Interviewer: The target is an HTH arsR-type domain-containing protein from Bacteroidota.

Target sequence: MSEEKILLNESQADKLERIAYILKTIAHPVRLGIIHLLEQHARLSVTEICENLGTEQSLTSHHLQNMRLKGLLSVKRDGRSMLYSLKERDVSLIIECLENCNCNM

Starting minibinder sequence: SSKRELLEEMSEEWSKKLDEATKAALKEYKKNKDKSNGEEALNDALKELLKTFAAQYKRSWRFFRALVADDDDDEEEEEEEEE

Designer: All structures and binding outcomes here come from computation rather than measurement.

Interviewer: The first trial changes the binder's Leu7 to Ala, Leu26 to His and Ser60 to Glu. Leu7 rests on target Pro29, Leu26 lies against target Leu16 and Glu17, and Ser60 only grazes the surface. Is this variant expected to keep, gain or lose binding?

Designer: Likely to lose a great deal. Ala7 and His26 keep the same partners, but Glu60 finds none, and binder Tyr29 leaves target Gln12. Replacing the leucines may weaken hydrophobic packing, though no single substitution can be blamed.

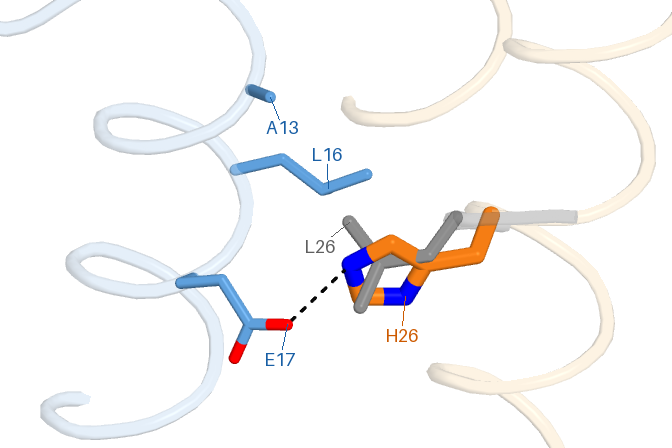
Binder Leu26 to His beside target Ala13, Leu16 and Glu17, with the old side chain gray, the new one orange and target residues blue. Only one of the repeated predictions is pictured each time, with dashes for its possible hydrogen bonds; a bond that most other predictions lack is treated as absent in the text.

Interviewer: Next come Leu46 to Met, Tyr57 to Phe and Phe64 to Leu. Leu46 contacts target Leu16 and Ile19. Tyr57 meets target Leu32 and Leu98 and hydrogen-bonds to His36 and Glu99, while Phe64 covers target Pro29, Val30, Leu53 and Thr55. Do these undermine the running best, still the starting design?

Designer: Yes, they are predicted to undermine it badly. Met46 keeps its partners, but Phe57 retains only target Leu32, and Leu64 only target Pro29 and Val30. Losing the tyrosine's hydrogen-bonding hydroxyl and the broad ring at position 64 could both matter.

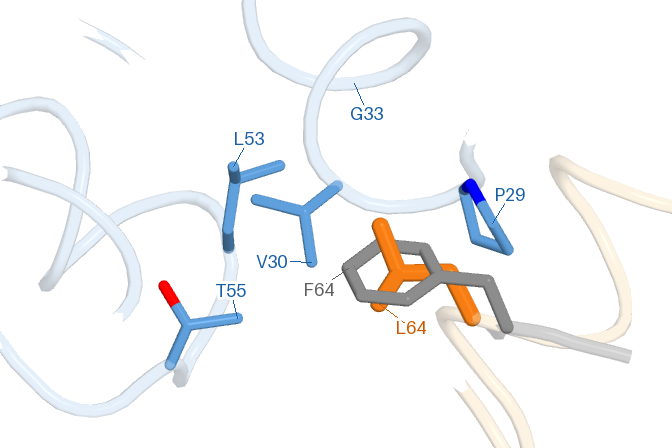
Binder Phe64 to Leu, with target Pro29, Val30, Leu53 and Thr55.

Interviewer: Binder Ser11 hydrogen-bonds to the backbone of target Ala27 and touches His28, Leu18 skims the target, and Tyr29 sits on target Gln12 and Ala13. Comment on whether Ser11 to Thr, Leu18 to Val and Tyr29 to Thr favour or disfavour binding.

Designer: They strongly disfavour predicted binding. No reliable bound arrangement emerges, so contacts cannot explain why. All three new residues branch at the beta carbon, which may destabilise the binder's first helix.

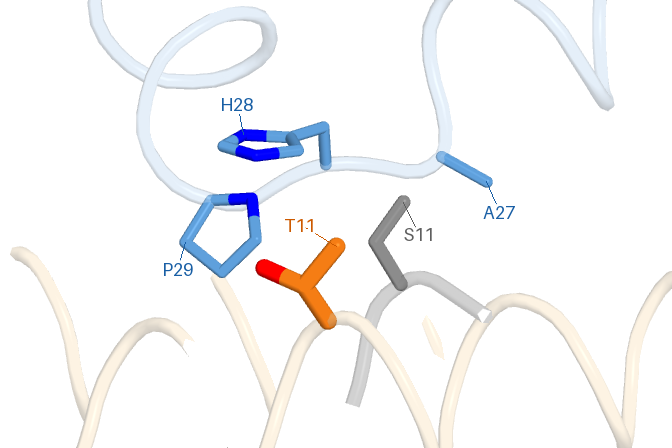
Binder Ser11 to Thr, with target Ala27, His28 and Pro29.

Interviewer: Take Arg4 to Glu, Ser11 to Gly and Ser15 to Gly. Arg4 forms a salt bridge with target Glu56 and touches Leu59, Ser11 has its backbone bond, and Ser15 brushes target Lys24. Can this set be regarded as beneficial?

Designer: Yes, it is predicted to be beneficial, and all three enter the running best. Glu4 hydrogen-bonds to the backbone of target Glu56, despite their like charges. Binder Leu7 gains target Val30, and binder Glu8 gains target Leu59 and a hydrogen bond to His63. Those additions may outweigh the lost Ser11 bond.

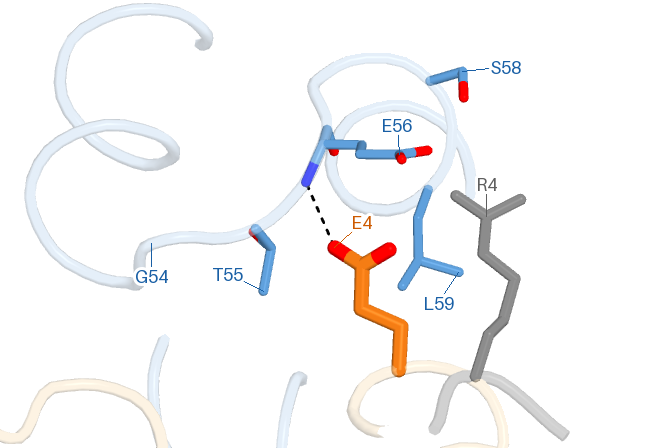
Binder Arg4 to Glu, with target Thr55, Glu56 and Leu59.

Interviewer: Phe53, in the binder's second helix, nestles among target Leu23, Ile26, Ala27 and Leu98. Is the Phe53 to Arg variant a stronger or weaker binder than the running best?

Designer: Much weaker in the prediction, with no dependable placement on the target. This substitution stands alone, so the loss is its own. The hydrophobic patch probably suits an aromatic ring and offers nothing to compensate for burying a charge.

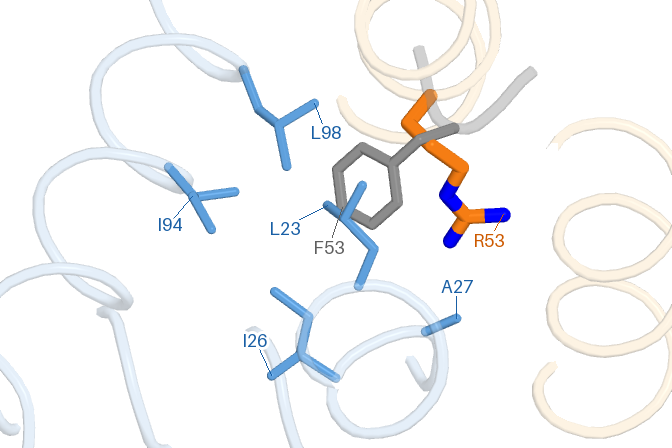
Binder Phe53 to Arg, with target Leu23, Ile26, Ala27 and Leu98.

Interviewer: Binder Glu8 hydrogen-bonds to target His28 and His63, Asp19 forms a salt bridge with target Lys24, and Val68 touches target Leu53. Weaker or stronger: the binder with Glu8 to Asp, Asp19 to Trp and Val68 to Leu?

Designer: Far weaker, as computed, and the complex is too uncertain to read contacts from. Aspartate may be too short to reach both histidines, and tryptophan cannot form the salt bridge.

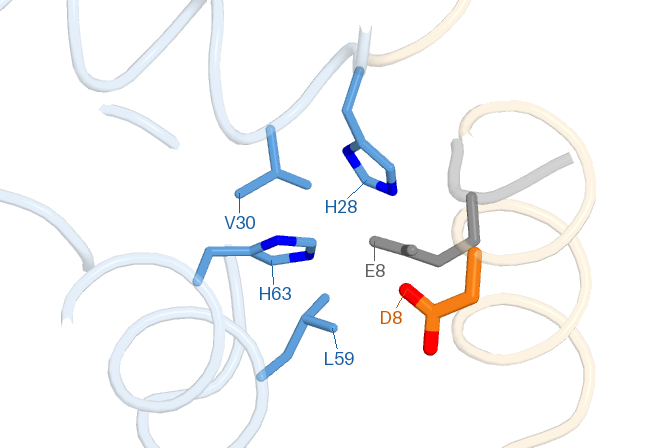
Binder Glu8 to Asp, with target His28, Leu59 and His63.

Interviewer: Consider Glu8 to Phe, Leu18 to Trp and Phe64 to Tyr. Glu8 holds those histidines, Leu18 hardly reaches the target, and Phe64 now lies on target Gly33 and Leu53. Should we expect binding to be kept, gained or lost?

Designer: Likely lost, by a wide margin. Tyr64 adds a hydrogen bond to the backbone of target Leu53, but neither Phe8 nor Trp18 makes lasting contact, and binder Glu4 loses its backbone bond. The bulky rings may disturb how the first helix docks.

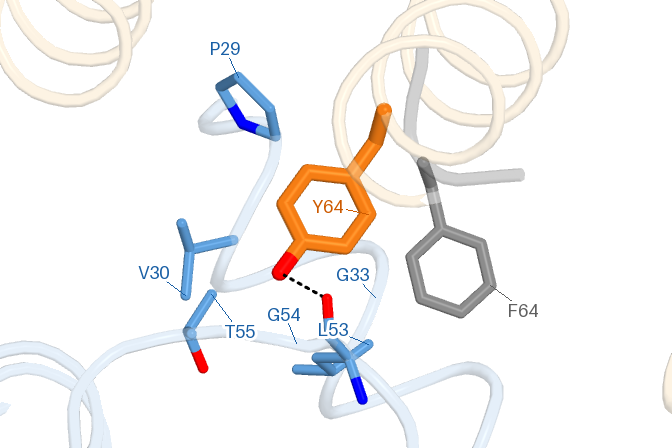
Binder Phe64 to Tyr, with target Pro29, Leu53 and Thr55.

Interviewer: Binder Leu26 leans on target Leu16 and Glu17. Does Leu26 to Arg undermine what the running best already does well?

Designer: No, it is predicted to build on it, and Arg26 is carried forward. It forms a salt bridge with target Glu17, so charge pairing is the likely benefit. Elsewhere, binder Lys58 picks up target Met105, while binder Asp19 and Thr22 lose some packing.

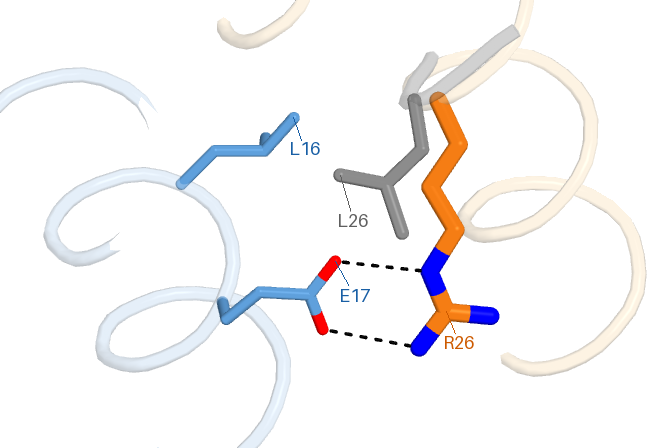
Binder Leu26 to Arg, with target Leu16 and Glu17.

Interviewer: Alongside that salt bridge, binder Ala25 grazes target Leu16, and Gly38, in the binder's loop, grazes target Gln12. Do Ala25 to Lys, Arg26 to Lys and Gly38 to Met favour or disfavour binding?

Designer: They heavily disfavour it in the model. Lys26 preserves the salt bridge, Lys25 has no stable partner, and Met38 stays peripheral, so the contacts explain little. The loop may benefit from glycine's flexibility.

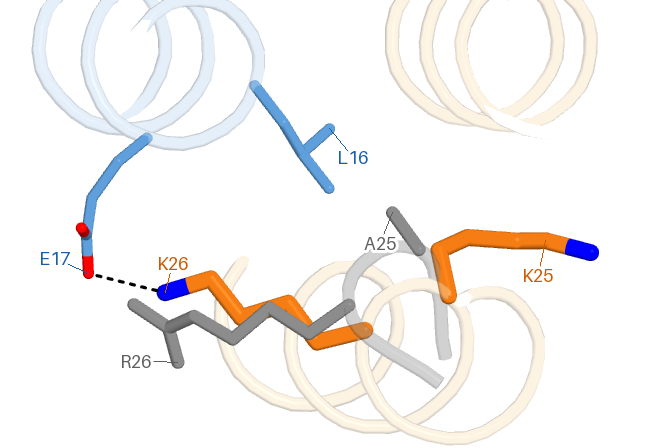
Binder Arg26 to Lys and Ala25 to Lys, with target Leu16 and Glu17.

Interviewer: Binder Trp14 covers target Ala27, His28 and Leu32, Leu46 meets target Leu16 and Ile19, and Trp61 rests on target His36. Can Trp14 to Met, Leu46 to Phe and Trp61 to His be regarded as beneficial?

Designer: No, together they are predicted to be about inconsequential, and the running best stays. Met14 loses target Leu32, Phe46 loses target Leu16, and His61 disengages. New packing by binder Leu18, Asp19 and Thr22 may compensate.

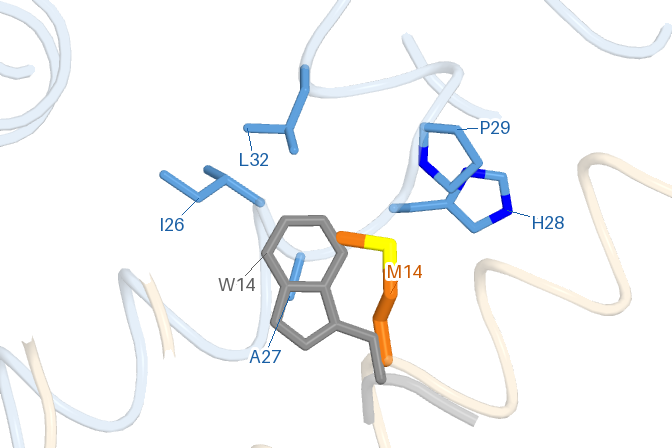
Binder Trp14 to Met, with target Ala27, His28 and Leu32.

Interviewer: Now Arg26 to Lys, Tyr29 to Arg and Ser60 to Gly. Arg26 pairs with target Glu17, Tyr29 lies over target Ala13 and Leu16, and Ser60 makes only glancing contact. Is this variant stronger or weaker than the running best?

Designer: Weaker, by prediction. Lys26 again keeps the salt bridge, but Arg29 and Gly60 scarcely meet the target. Losing the tyrosine's packing is a plausible cost, and glycine may loosen the second helix.

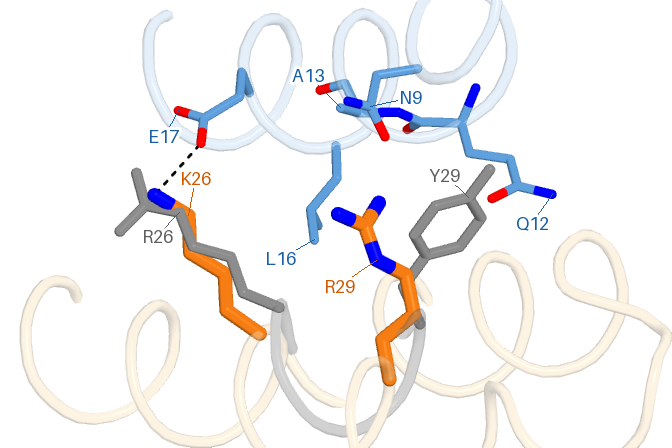
Binder Tyr29 to Arg and Arg26 to Lys, with target Ala13, Leu16 and Glu17.

Interviewer: Binder Glu8 bonds to target His28 and His63, Asp19 pairs with target Lys24, and Glu39 brushes target Gln12. Weaker or stronger: the binder with Glu8 to Gln, Asp19 to Glu and Glu39 to Arg?

Designer: Weaker, as modelled. Gln8 loses the histidine bonds, Glu19 loses the salt bridge, and Arg39 finds no steady partner. The first two substitutions look conservative, but these polar contacts seem to depend on exact charge and reach.

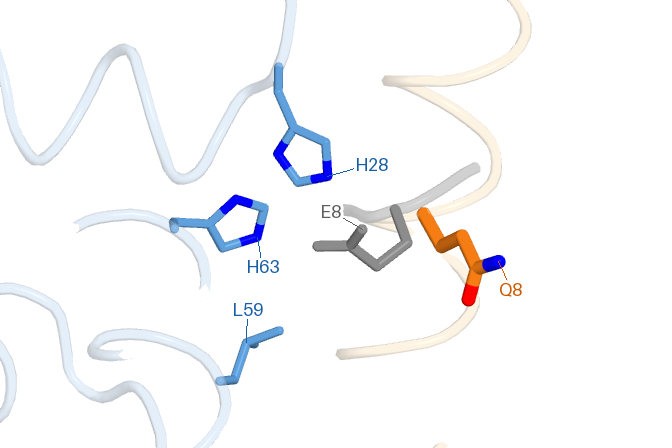
Binder Glu8 to Gln, with target His28, Leu59 and His63.

Interviewer: Binder Leu50 sits against target Leu23. Is the Leu50 to Pro variant expected to keep, gain or lose binding?

Designer: Likely to lose much of it. Pro50 only skims target Leu23 and Cys97, and other contacts shift, with binder Tyr57 losing its bond to target Glu99. Proline lacks the backbone hydrogen that a helix uses for bonding, so it probably distorts the second helix.

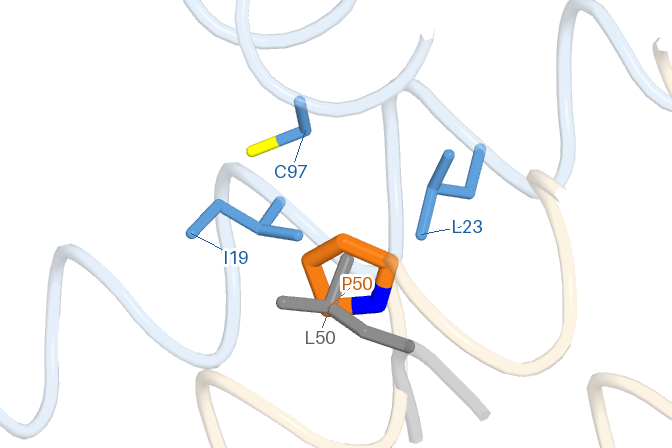
Binder Leu50 to Pro, with target Ile19, Leu23 and Cys97.

Interviewer: Binder Glu8 holds the histidines, Phe53 fills its hydrophobic patch, and Lys58 touches target Asn102 and Met105. Do Glu8 to Gln, Phe53 to His and Lys58 to His undermine the running best?

Designer: Yes, severely, in the prediction. Gln8 disengages and His53 keeps only target Leu23 and Leu98, although His58 hydrogen-bonds to the latter's backbone. The smaller, more polar ring at position 53 probably compounds the loss of Glu8.

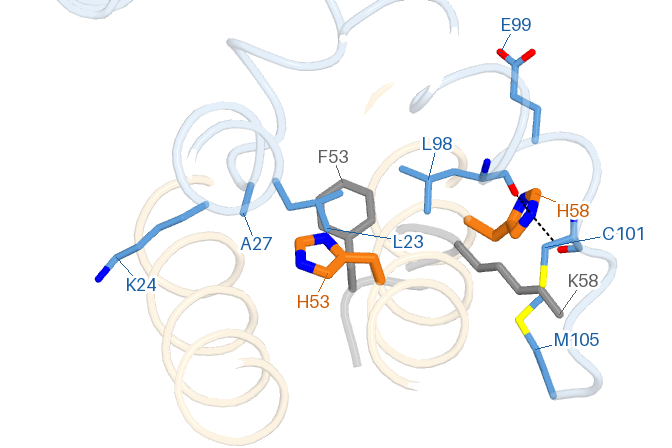
Binder Phe53 to His and Lys58 to His, with target Leu23, Leu98, Glu99 and Met105.

Interviewer: With binder Glu8 and Phe53 in those same contacts, and Gly38 just reaching target Gln12, comment on whether Glu8 to Leu, Gly38 to Ser and Phe53 to Val favour or disfavour binding.

Designer: They are computed to disfavour it greatly, leaving no trustworthy docking. Leucine cannot make glutamate's hydrogen bonds, and valine may be too small for the patch, but the effects cannot be separated.

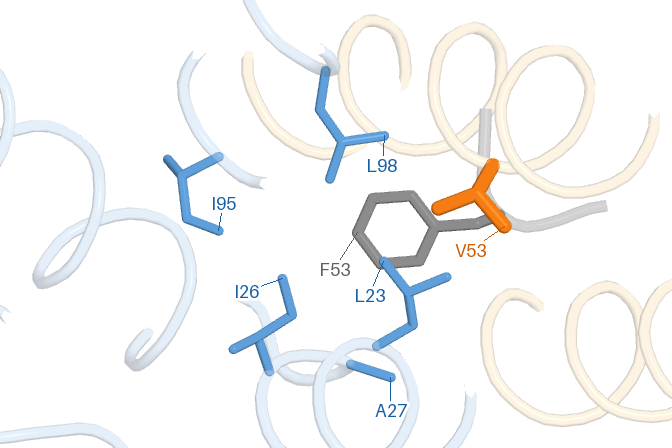
Binder Phe53 to Val, with target Leu23, Ile26, Ala27 and Leu98.

Interviewer: Binder Leu18 and Leu50 both now touch target Leu23, and Val68 touches target Leu53. Can Leu18 to Met, Leu50 to Glu and Val68 to Ile be regarded as beneficial?

Designer: Yes, the set is predicted to be beneficial and joins the running best. Met18 spans target Leu23 and Lys24, Glu50 meets target Asn100 and Cys101, and Ile68 only brushes target Asn52. Binder Phe53 and Ala54 also gain target Cys101, while Tyr57 gains target Cys103 and loses its Glu99 bond. Closer packing near the target's C-terminus may explain the gain. It also suggests that proline's problem at position 50 is helix distortion more than the missing leucine.

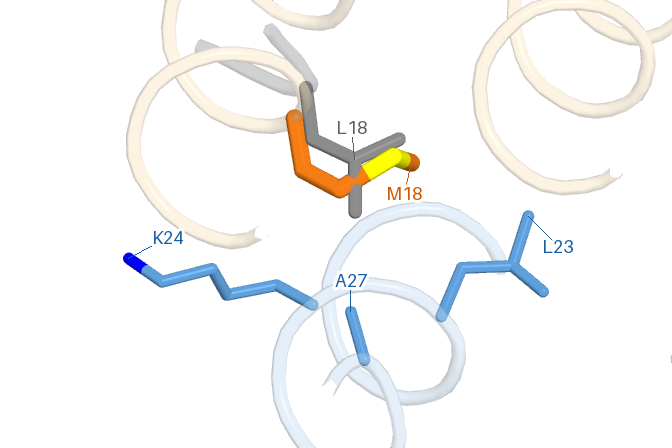
Binder Leu18 to Met, with target Leu23, Lys24 and Ala27.

Interviewer: Which design is best overall?

Designer: That one, which is predicted to bind far better than the start, with a confidently modelled interface. It carries Arg4 to Glu, Ser11 to Gly, Ser15 to Gly, Leu18 to Met, Leu26 to Arg, Leu50 to Glu and Val68 to Ile.

Final sequence: SSKEELLEEMGEEWGKKMDEATKAARKEYKKNKDKSNGEEALNDALKELEKTFAAQYKRSWRFFRALIADDDDDEEEEEEEEE

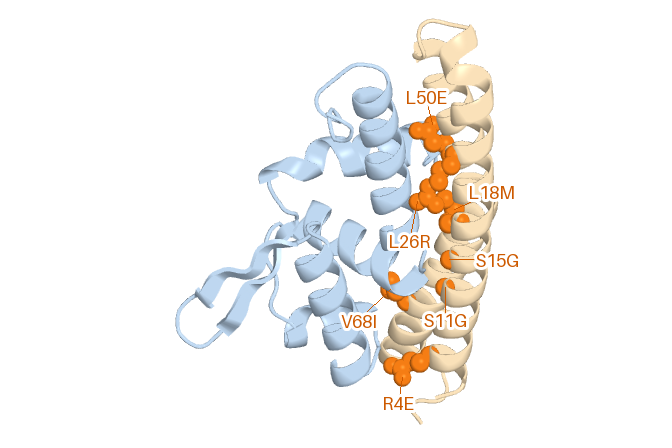
The whole final complex, with the target pale blue, the binder pale orange and side chains that differ from the start as orange spheres.

Interviewer: What does this target want from a binder?

Designer: The predictions favour a hydrophobic centre flanked by well-matched charged residues. Single substitutions give the clearest evidence, supporting Phe53 against target Leu23, Ile26, Ala27 and Leu98, and Arg26 opposite target Glu17.

Combined trials suggest keeping Glu8 for target His28 and His63, Asp19 for target Lys24, Tyr57 for target His36, and the aromatic binder residues Tyr29 and Phe64. Binder positions 14, 46 and 61 appear more tolerant, and Glu4, Met18 and Glu50 are favoured only as parts of their sets.

The predictions argue against arginine at binder position 53 and proline at 50. Less certainly, they also discourage smaller side chains at 53 and any replacement of Glu8, even by aspartate or glutamine.